Side-chain recognition between a minibinder and a bacterial hydrolase

The starting design is a helical minibinder of 93 residues that lays its first, third and fourth helices against a surface made mostly of loops. Its target is a putative hydrolase of the alpha/beta-hydrolase fold from Gammaproteobacteria. All structures and binding effects described here are computed, and none has been measured in a laboratory.

Target sequence: MQAQLQWLASPEFTNRVILFAHGAGAGPESEFMQTFAKGLAKRSQLAMLTFPYWQQVQATGKKRPPDSAKILDAAMLAAGAQIRAKLPTASLVVIGKSMGARVAFRCAEPLRARARVALGFPFHPPSKPEKNRLGELKNGSIPTLIVQGTRDPFGNHDYIEQASQSNECLRNSEFLYVAQGNHDLKQPKRIAEKLEQPWQQIIGNIEQWLENK

Starting binder sequence: MSKKMTVDEAHEELVKYVKDVDAKNEEDMEKLVDKQVELLKEFKDGGNSKEDYEELVDMSIDIFFSLYEGGDDEVFERGVKIQILLVDKIDKI

In silico complex, binder last:
């Protein structure tokens, strides 16, 4: 398999490469993905993955459900191989939004990623916390940052605090909560005006976290 | 009509349902839920493994992200409600 990658070069010299995966309904062209990619590329080389099903959405203009986990994972593993073929000394960080975070977390160990970051991890379907995806967090000692809106219906603050009491991988993860944030890490308009641009603050916090790992 | 449907074949059936859905049209979204439940019942009854069924369930739930992610708050909230409806119906299969 050959992965589709769009590269953003860093103006700084670095061997850090961020492999950045989109969510189910908004590809690399979305405002969210472009904002985070441009911000993160200031200090890291960055490769934006386009999953196979989204390539078909781009070609046809028609909506398409995501590929199976097997196909999504294979695409990310192929992306990692392509990155290292181009940049043999790459220090790989995997970052994903929503569905893309699940793929990044499943693939982090076989990719030998130095770190993994979730932008809104979908821990469970809404209202069904017992149908959780916590098994996808089990990956040795890989440094893990989860950026999560406290009102995210797929895993809010209370869910995460309670689940951490009985889940070692969650306890070993670091969290950046977005106060009153939803699944897209957006805040209600009133709060967002006080904080100005929550995505830019999140990008800065991720960059600081990556330098400490 | 009685041939065993694979996960890949079921995914292609989901593609047929999704490609022309208007996420702003509540009737379209409810019809999509009904189609997904019908497909999941057929798949479960077709003698597939539990693992393959659970994969198709997960894909069906994720479809709603593909329809409303990046939309405004109102579209997102409706999408979450429809996804809850789907999950509740799936539990009864």
């Amino acid at each position: 398999m050959q992965a589709q990658l769009q590269w953003l070069a860093s103006p700084e010299f670095t061997n850090r490469v961020i492999l950045f995966a989109h969510g189910a309904g908004a590809g690399p062209e979305s405002e969210f993905m472009q904002t985070f990619a441009k911000g993160l590329a200031k200090r890291s080389q960055l490769a934006m993955l386009t999953f196979p099903y989204w390539q078909q959405v781009q070609a046809t203009g028609k909506k398409r459900p995501p590929d199976s986990a097997k196909i999504l994972d294979a695409a990310m593993l192929a992306a990692g191989a392509q990155i290292r073929a181009k940049l043999p000394t790459a220090s790989l960080v995997v970052i994903g939004k929503s569905m893309g975070a699940r793929v990044a977390f499943r693939c982090a160990e076989p990719l030998r990623a130095r770190a993994r970051v979730a932008l809104g991890f979908p821990f469970h379907p809404p209202s069904k916390p017992e149908k959780n995806r916590l098994g996808e967090l089990k990956n040795g000692s890989i440094p893990t940052l989860i950026v999560q809106g406290t009102r995210d219906p797929f895993g809010n603050h209370d869910y995460i605090e309670q689940a951490s009491q009985s889940n070692e991988c969650l306890r070993n993860s670091e969290f950046l909560y977005v106060a009153q944030g939803n699944h897209d890490l957006k805040q209600p308009k009133r709060i967002a005006e006080k904080l100005e641009q929550p995505w830019q603050q999140i990008i800065g916090n991720i960059e600081q976290w990556l330098e400490n790992k | 009509m009685s041939k065993k449907m694979t996960v890949d074949e079921a995914h292609e059936e989901l593609v047929k349902y999704v490609k022309d859905v208007d996420a702003k049209n509540e009737e379209d979204m409810e019809k999509l839920v009904d189609k997904q439940v019908e497909l999941l019942k057929e798949f479960k009854d077709g003698g597939n493994s539990k693992e393959d069924y659970e994969e198709l369930v997960d894909m069906s739930i994720d479809i709603f992200f593909s329809l409303y992610e990046g939309g405004d708050d109102e579209v997102f909230e409706r999408g979450v409600k429809i996804q809850i409806l789907l999950v509740d119906k799936i539990d009864k299969i």

The binder's first helix follows the target loop around R64, P65 and P66. Its third helix offers D58 and D62 to target R102 and R133, and the following loop places E69 beside target A24, G25 and K97. The fourth helix covers target P126, P153 and F154, then meets target K128 and K131 with acidic side chains. Each candidate alters the binder and is compared with the parent sequence, the best design up to that point.

The first candidate is Q83M, in the fourth helix, where glutamine rests against target P126. This variant is predicted to engage the target more strongly than the parent sequence does, and it is carried forward. The methionine reaches target F154, and binder H11 gains contact with target D67. A flexible, nonpolar side chain probably suits these proline and phenyl rings better than an amide does.

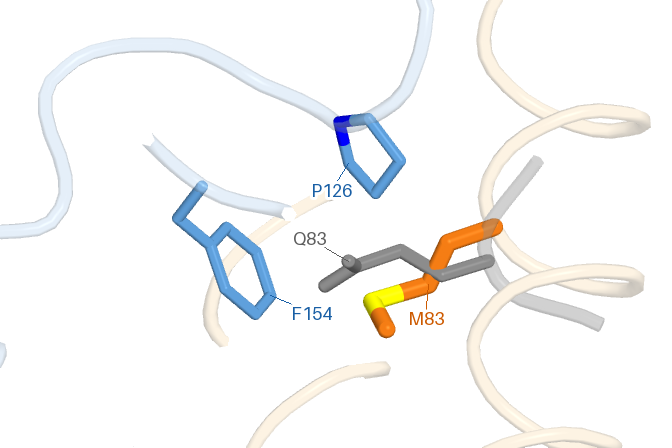
Q83M beside target P126 and F154, with the old side chain gray, the new one orange and target residues blue. Dashes in these pictures mark polar contacts in a single prediction; the discussion ignores those that don't recur across predictions.

E69I replaces a loop glutamate that hydrogen-bonds to the backbone of target A24 and G25 and forms a salt bridge with target K97, although it also lies near the like-charged target D184. With E69I engineered into the binder, the target is expected to find it a looser partner. Isoleucine leans on target H183 but can make none of the polar bonds, which apparently outweigh any repulsion from D184.

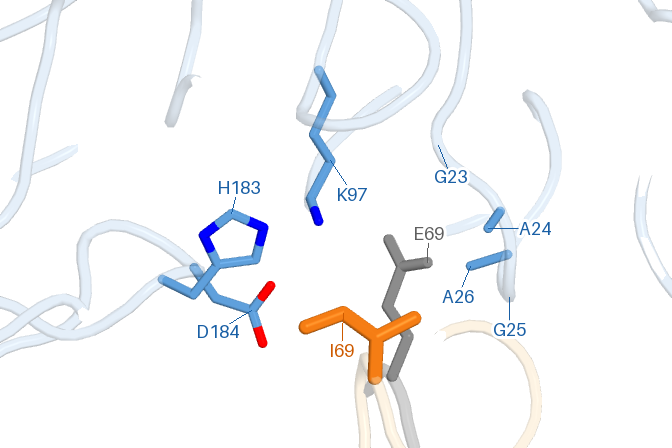
E69I with target G23 to A26, K97, H183 and D184.

D91N changes a fourth-helix aspartate that pairs with target K128 and K131, close to target E130. Toward the target, this variant is a worse binder than the parent sequence in the prediction. Asparagine keeps a hydrogen bond to K131, but the salt bridges are gone. Since its shape is so similar, the missing charge is the likely cause.

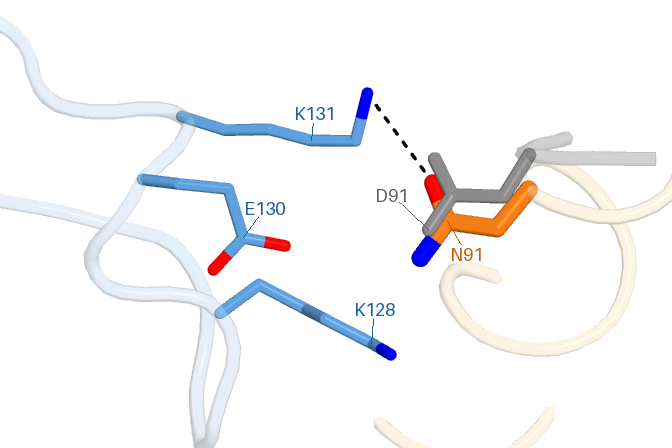
D91N with target K128, E130 and K131.

E69L returns to the glutamate held by target A24, G25 and K97. The variant is modelled as engaging the target less strongly than the parent sequence. Leucine only grazes target G25 and H183, and amid other rearrangements binder D62 loses its salt bridge to target R102. Changing the branching of the hydrocarbon seems no remedy for the absent carboxylate.

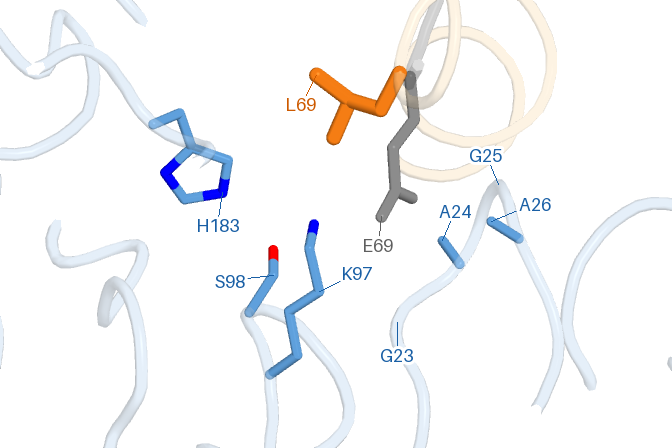
E69L with target G23 to A26, K97, S98 and H183.

D58W/I63R alters two residues of the third helix: the aspartate paired with target R102 and R133, and an isoleucine lying against target P65. The target is predicted to find this a far looser partner. No reliable bound arrangement emerges, so new contacts cannot be described. Removing an acid and adding a base may both be unwelcome on this positively charged surface, but their effects cannot be separated.

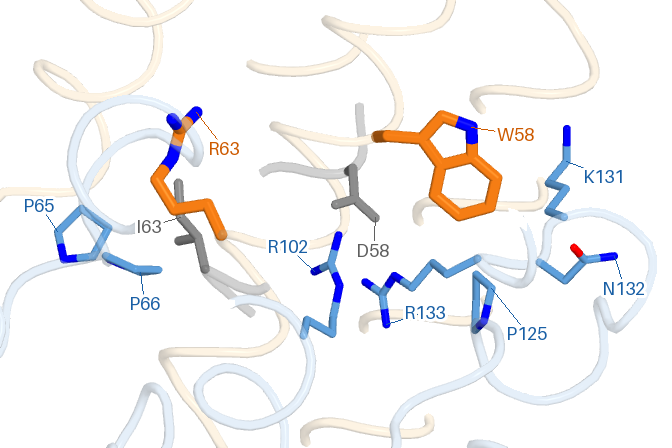
D58W/I63R with target P65, P66, R102, P125 and R133.

E69N puts a short, neutral amide in place of the glutamate that bonds to target A24, G25 and K97. By computation, it is a worse binder of the target than the parent sequence. Asparagine merely brushes these residues, and binder F65 loses contact with A24. Polarity alone appears insufficient: the site probably needs the charge of glutamate, its reach, or both.

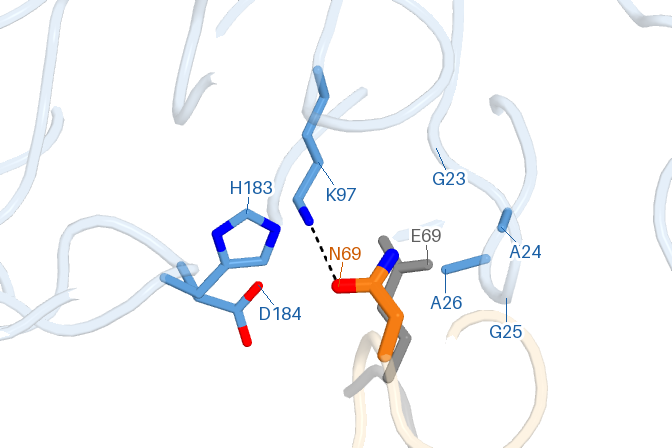
E69N with target G23 to A26, K97, H183 and D184.

M59H changes a third-helix methionine that touches target S68. This variant is predicted to engage the target far more strongly, and it becomes the parent sequence. Histidine lies against target D67 and S68 and hydrogen-bonds to the backbone of target P66, a bond that binder H11 gives up. Binder D8 also gains a salt bridge with target K70. A ring bearing a hydrogen-bond donor plausibly fits this exposed backbone better than methionine, though the neighboring changes may share in the gain.

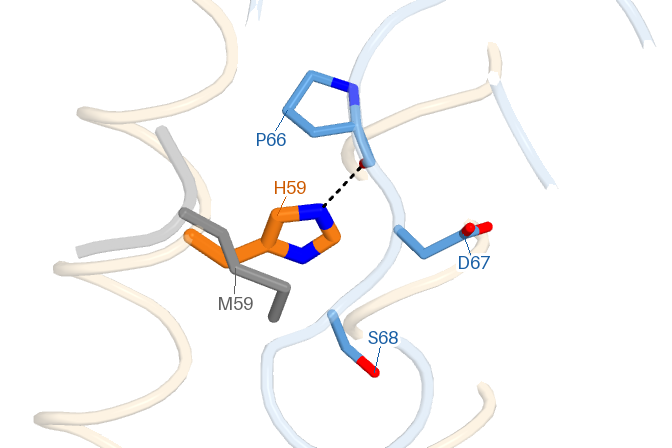
M59H with target P66, D67 and S68.

S66I enlarges a third-helix serine that sits against target A24 and P66. If this substitution is made, the target is expected to find the binder a far looser partner. The binder adopts a different pose, with the isoleucine against target P122, P125 and F154 and its backbone bonded to target R133. The original site may have too little room for a larger side chain.

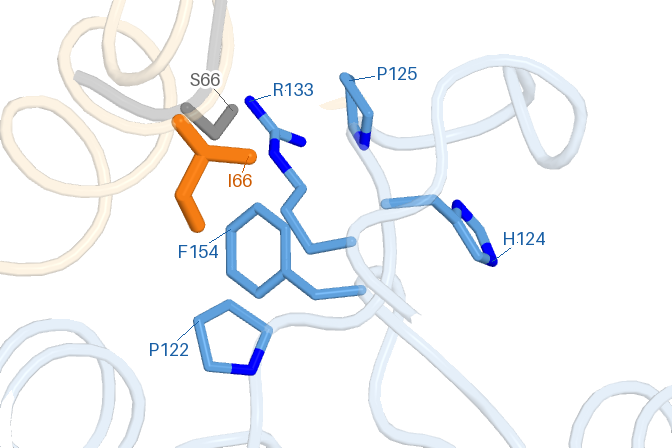
S66I with target P122, P125, R133 and F154, the parent binder overlaid for comparison.

V87L lengthens a fourth-helix valine in contact with target P125 and K128. The variant is predicted to be about as good a binder as the parent sequence, which is retained. Leucine keeps both neighbors and also reaches target K131, but extra contact with a flexible lysine probably adds little.

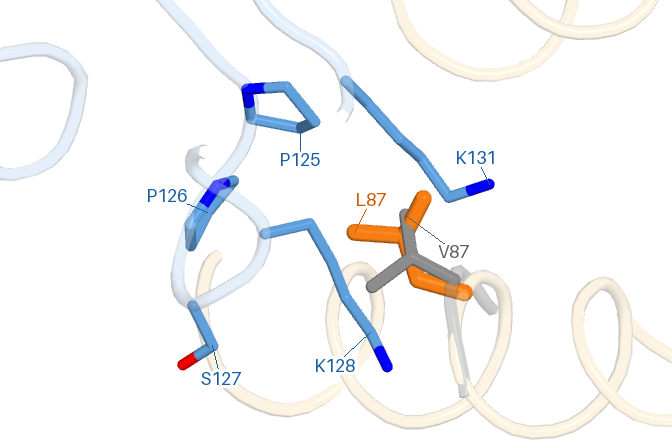
V87L with target P125 to K128 and K131.

D8G removes the first-helix side chain that now pairs with target K70. In the model, this variant engages the target less strongly than the parent sequence. Glycine makes no lasting contact. The lost salt bridge is a likely reason, and glycine's tendency to destabilize helices may contribute.

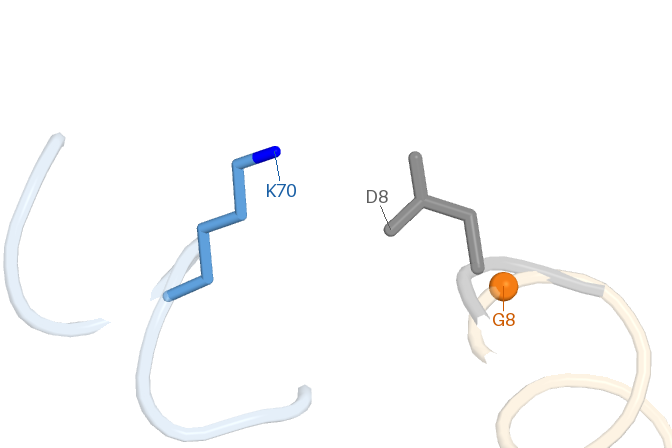
D8G with target K70.

I84T places a smaller, more polar residue where the fourth helix meets target P126 and S127. The target is expected to find this an essentially unchanged partner, and the parent sequence stays. Threonine makes only glancing contact with the same residues, suggesting that close packing here matters little.

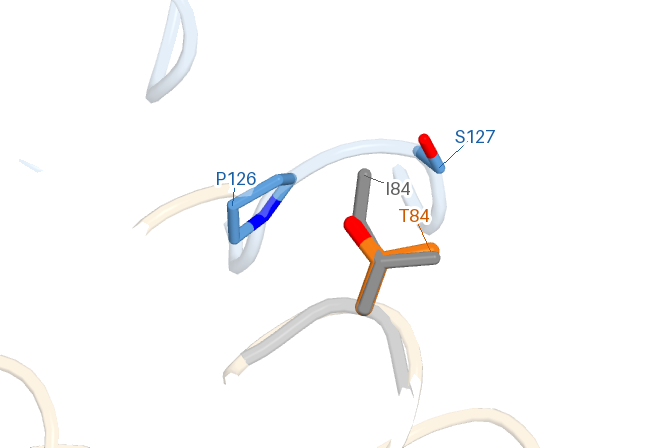
I84T with target P126 and S127.

I61F introduces an aromatic ring where the third helix touches target P125. As a binder of the target, the variant is computed to be roughly as good as the parent sequence, and it is not adopted. Phenylalanine still meets P125, but the binder shifts, drawing F65 away from target A24 and I84 away from target S127. Any benefit from the ring may be offset by those losses.

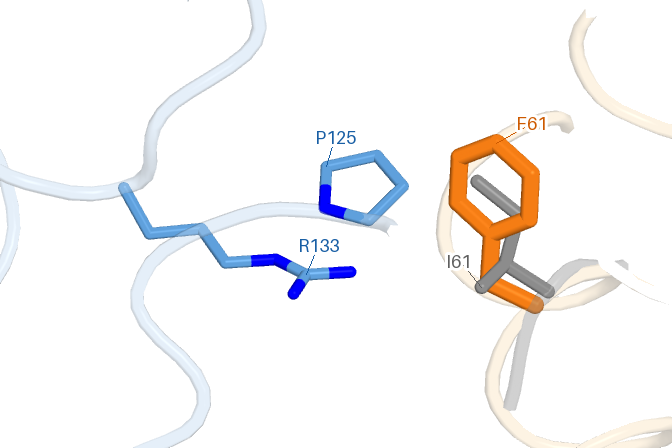
I61F with target P125 and R133.

S66D gives a negative charge to the position beside target A24 and P66. The variant is predicted to engage the target about as strongly as the parent sequence, which remains in place. The pose is nevertheless different: aspartate forms a salt bridge with target R133 and touches target F154. Both replacements for serine thus displace the binder, and the charge pair may provide compensation that isoleucine cannot.

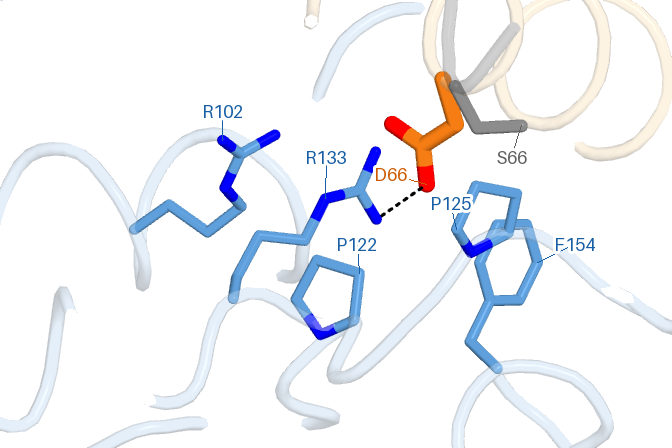
S66D with target R102, P125, R133 and F154, the parent binder overlaid for comparison.

D58Q/I63W replaces the aspartate facing target R102 and R133, together with the isoleucine on target P65. With both engineered in, the target is predicted to find the binder a far looser partner. Glutamine offers only a hydrogen bond to R133, while tryptophan spreads over target R64 and P65. The binder's first helix loses its contacts with target P65 through V18, S68 through H11 and K70 through D8. Lost charge, added bulk or both could be responsible, as in the earlier paired substitution.

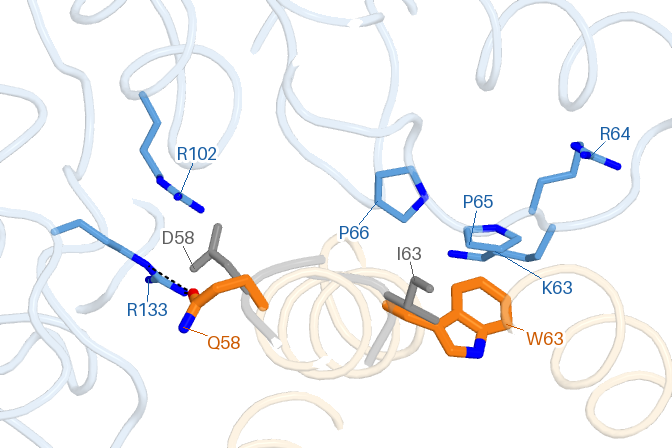
D58Q/I63W with target K63 to P66, R102 and R133.

V87I adds a methyl group to the valine beside target P125 and K128. Toward the target, it is modelled as a far worse binder than the parent sequence. The pose changes, taking the isoleucine to a different loop, at target K63, R64 and P65. Size alone cannot be the reason, since leucine is tolerated, and the contacts do not explain so large an effect.

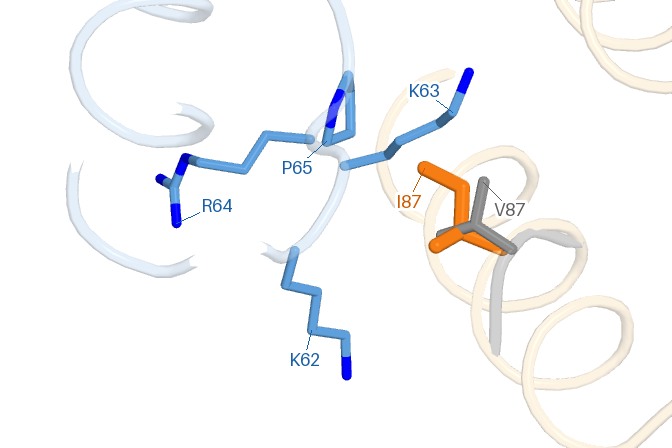
V87I with target K62 to P65, the parent binder overlaid for comparison.

H59Y exchanges the histidine that bonds to target P66 and lies along target D67 and S68. This variant is expected to engage the target about as strongly as the parent sequence, so histidine stays. Tyrosine preserves the backbone hydrogen bond and rests on P66 itself, while several nearby contacts rearrange. That shared bond supports the idea that a ring with a donor is what suits this position.

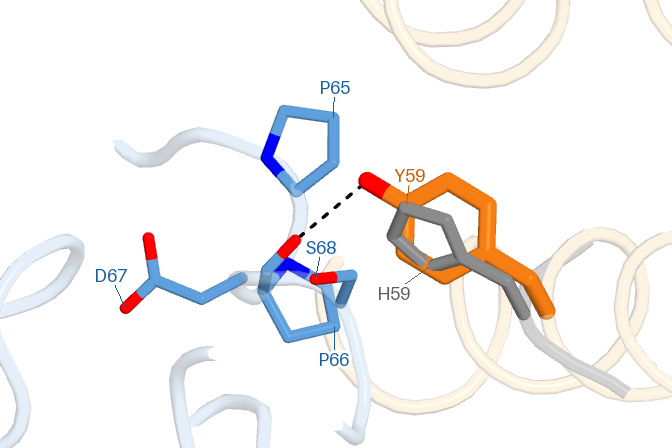
H59Y with target P65 to S68.

D73E/V80I changes two fourth-helix residues, an aspartate that skims target N182 and a valine against target P126. The target is predicted to find this variant a tighter partner, and both substitutions are kept. The glutamate has no persistent target contact, whereas the isoleucine spans target P126, P153 and F154. Fuller coverage of that nonpolar patch is a plausible explanation, but neither substitution is tested alone.

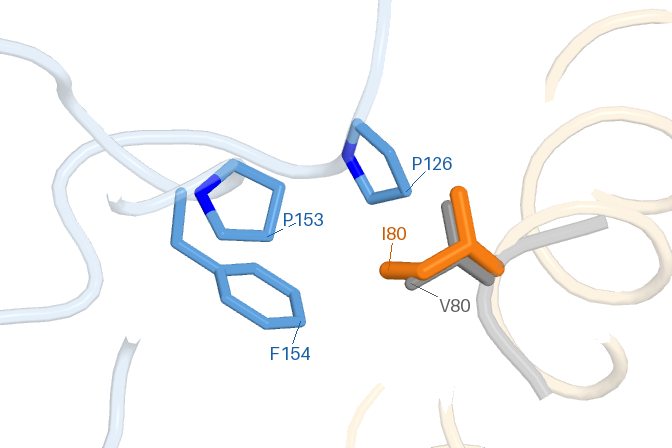
V80I with target P126, P153 and F154.

The best design overall carries M59H/D73E/V80I/Q83M. It is predicted to bind far better than the starting design, with a confidently modelled interface.

Final binder sequence: MSKKMTVDEAHEELVKYVKDVDAKNEEDMEKLVDKQVELLKEFKDGGNSKEDYEELVDHSIDIFFSLYEGGDEEVFERGIKIMILLVDKIDKI

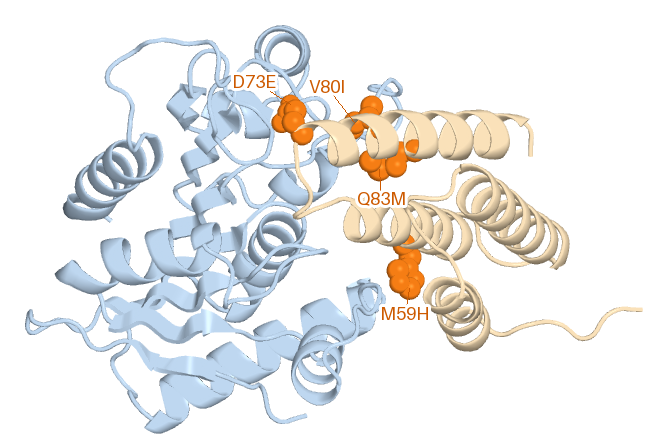
The final complex, with the target pale blue, the binder pale orange and side chains that differ from the start as orange spheres.

For this target, the predictions favor a nonpolar patch supported by well-placed acids. Binder F65, F76, I80 and M83 gather around target F154 and neighboring prolines, while V15, V18 and I63 cover target P65. Position 59 does well with histidine or tyrosine, either of which bonds to the backbone of target P66. Glutamate is preferred at binder position 69, facing target K97 and the A24–G25 backbone, and aspartate at positions 8 and 91, facing target lysines. Binder D58 and D62 pair with target R102 and R133, although the evidence for keeping D58 and I63 comes only from joint substitutions.

There is some latitude at binder positions 61 and 84, and position 87 accepts valine or leucine. Serine at 66 preserves the modelled pose. The predictions argue against neutralizing the acids at 8, 69 and 91, placing isoleucine at 66 or 87, or combining loss of the charge at 58 with a bulky residue at 63.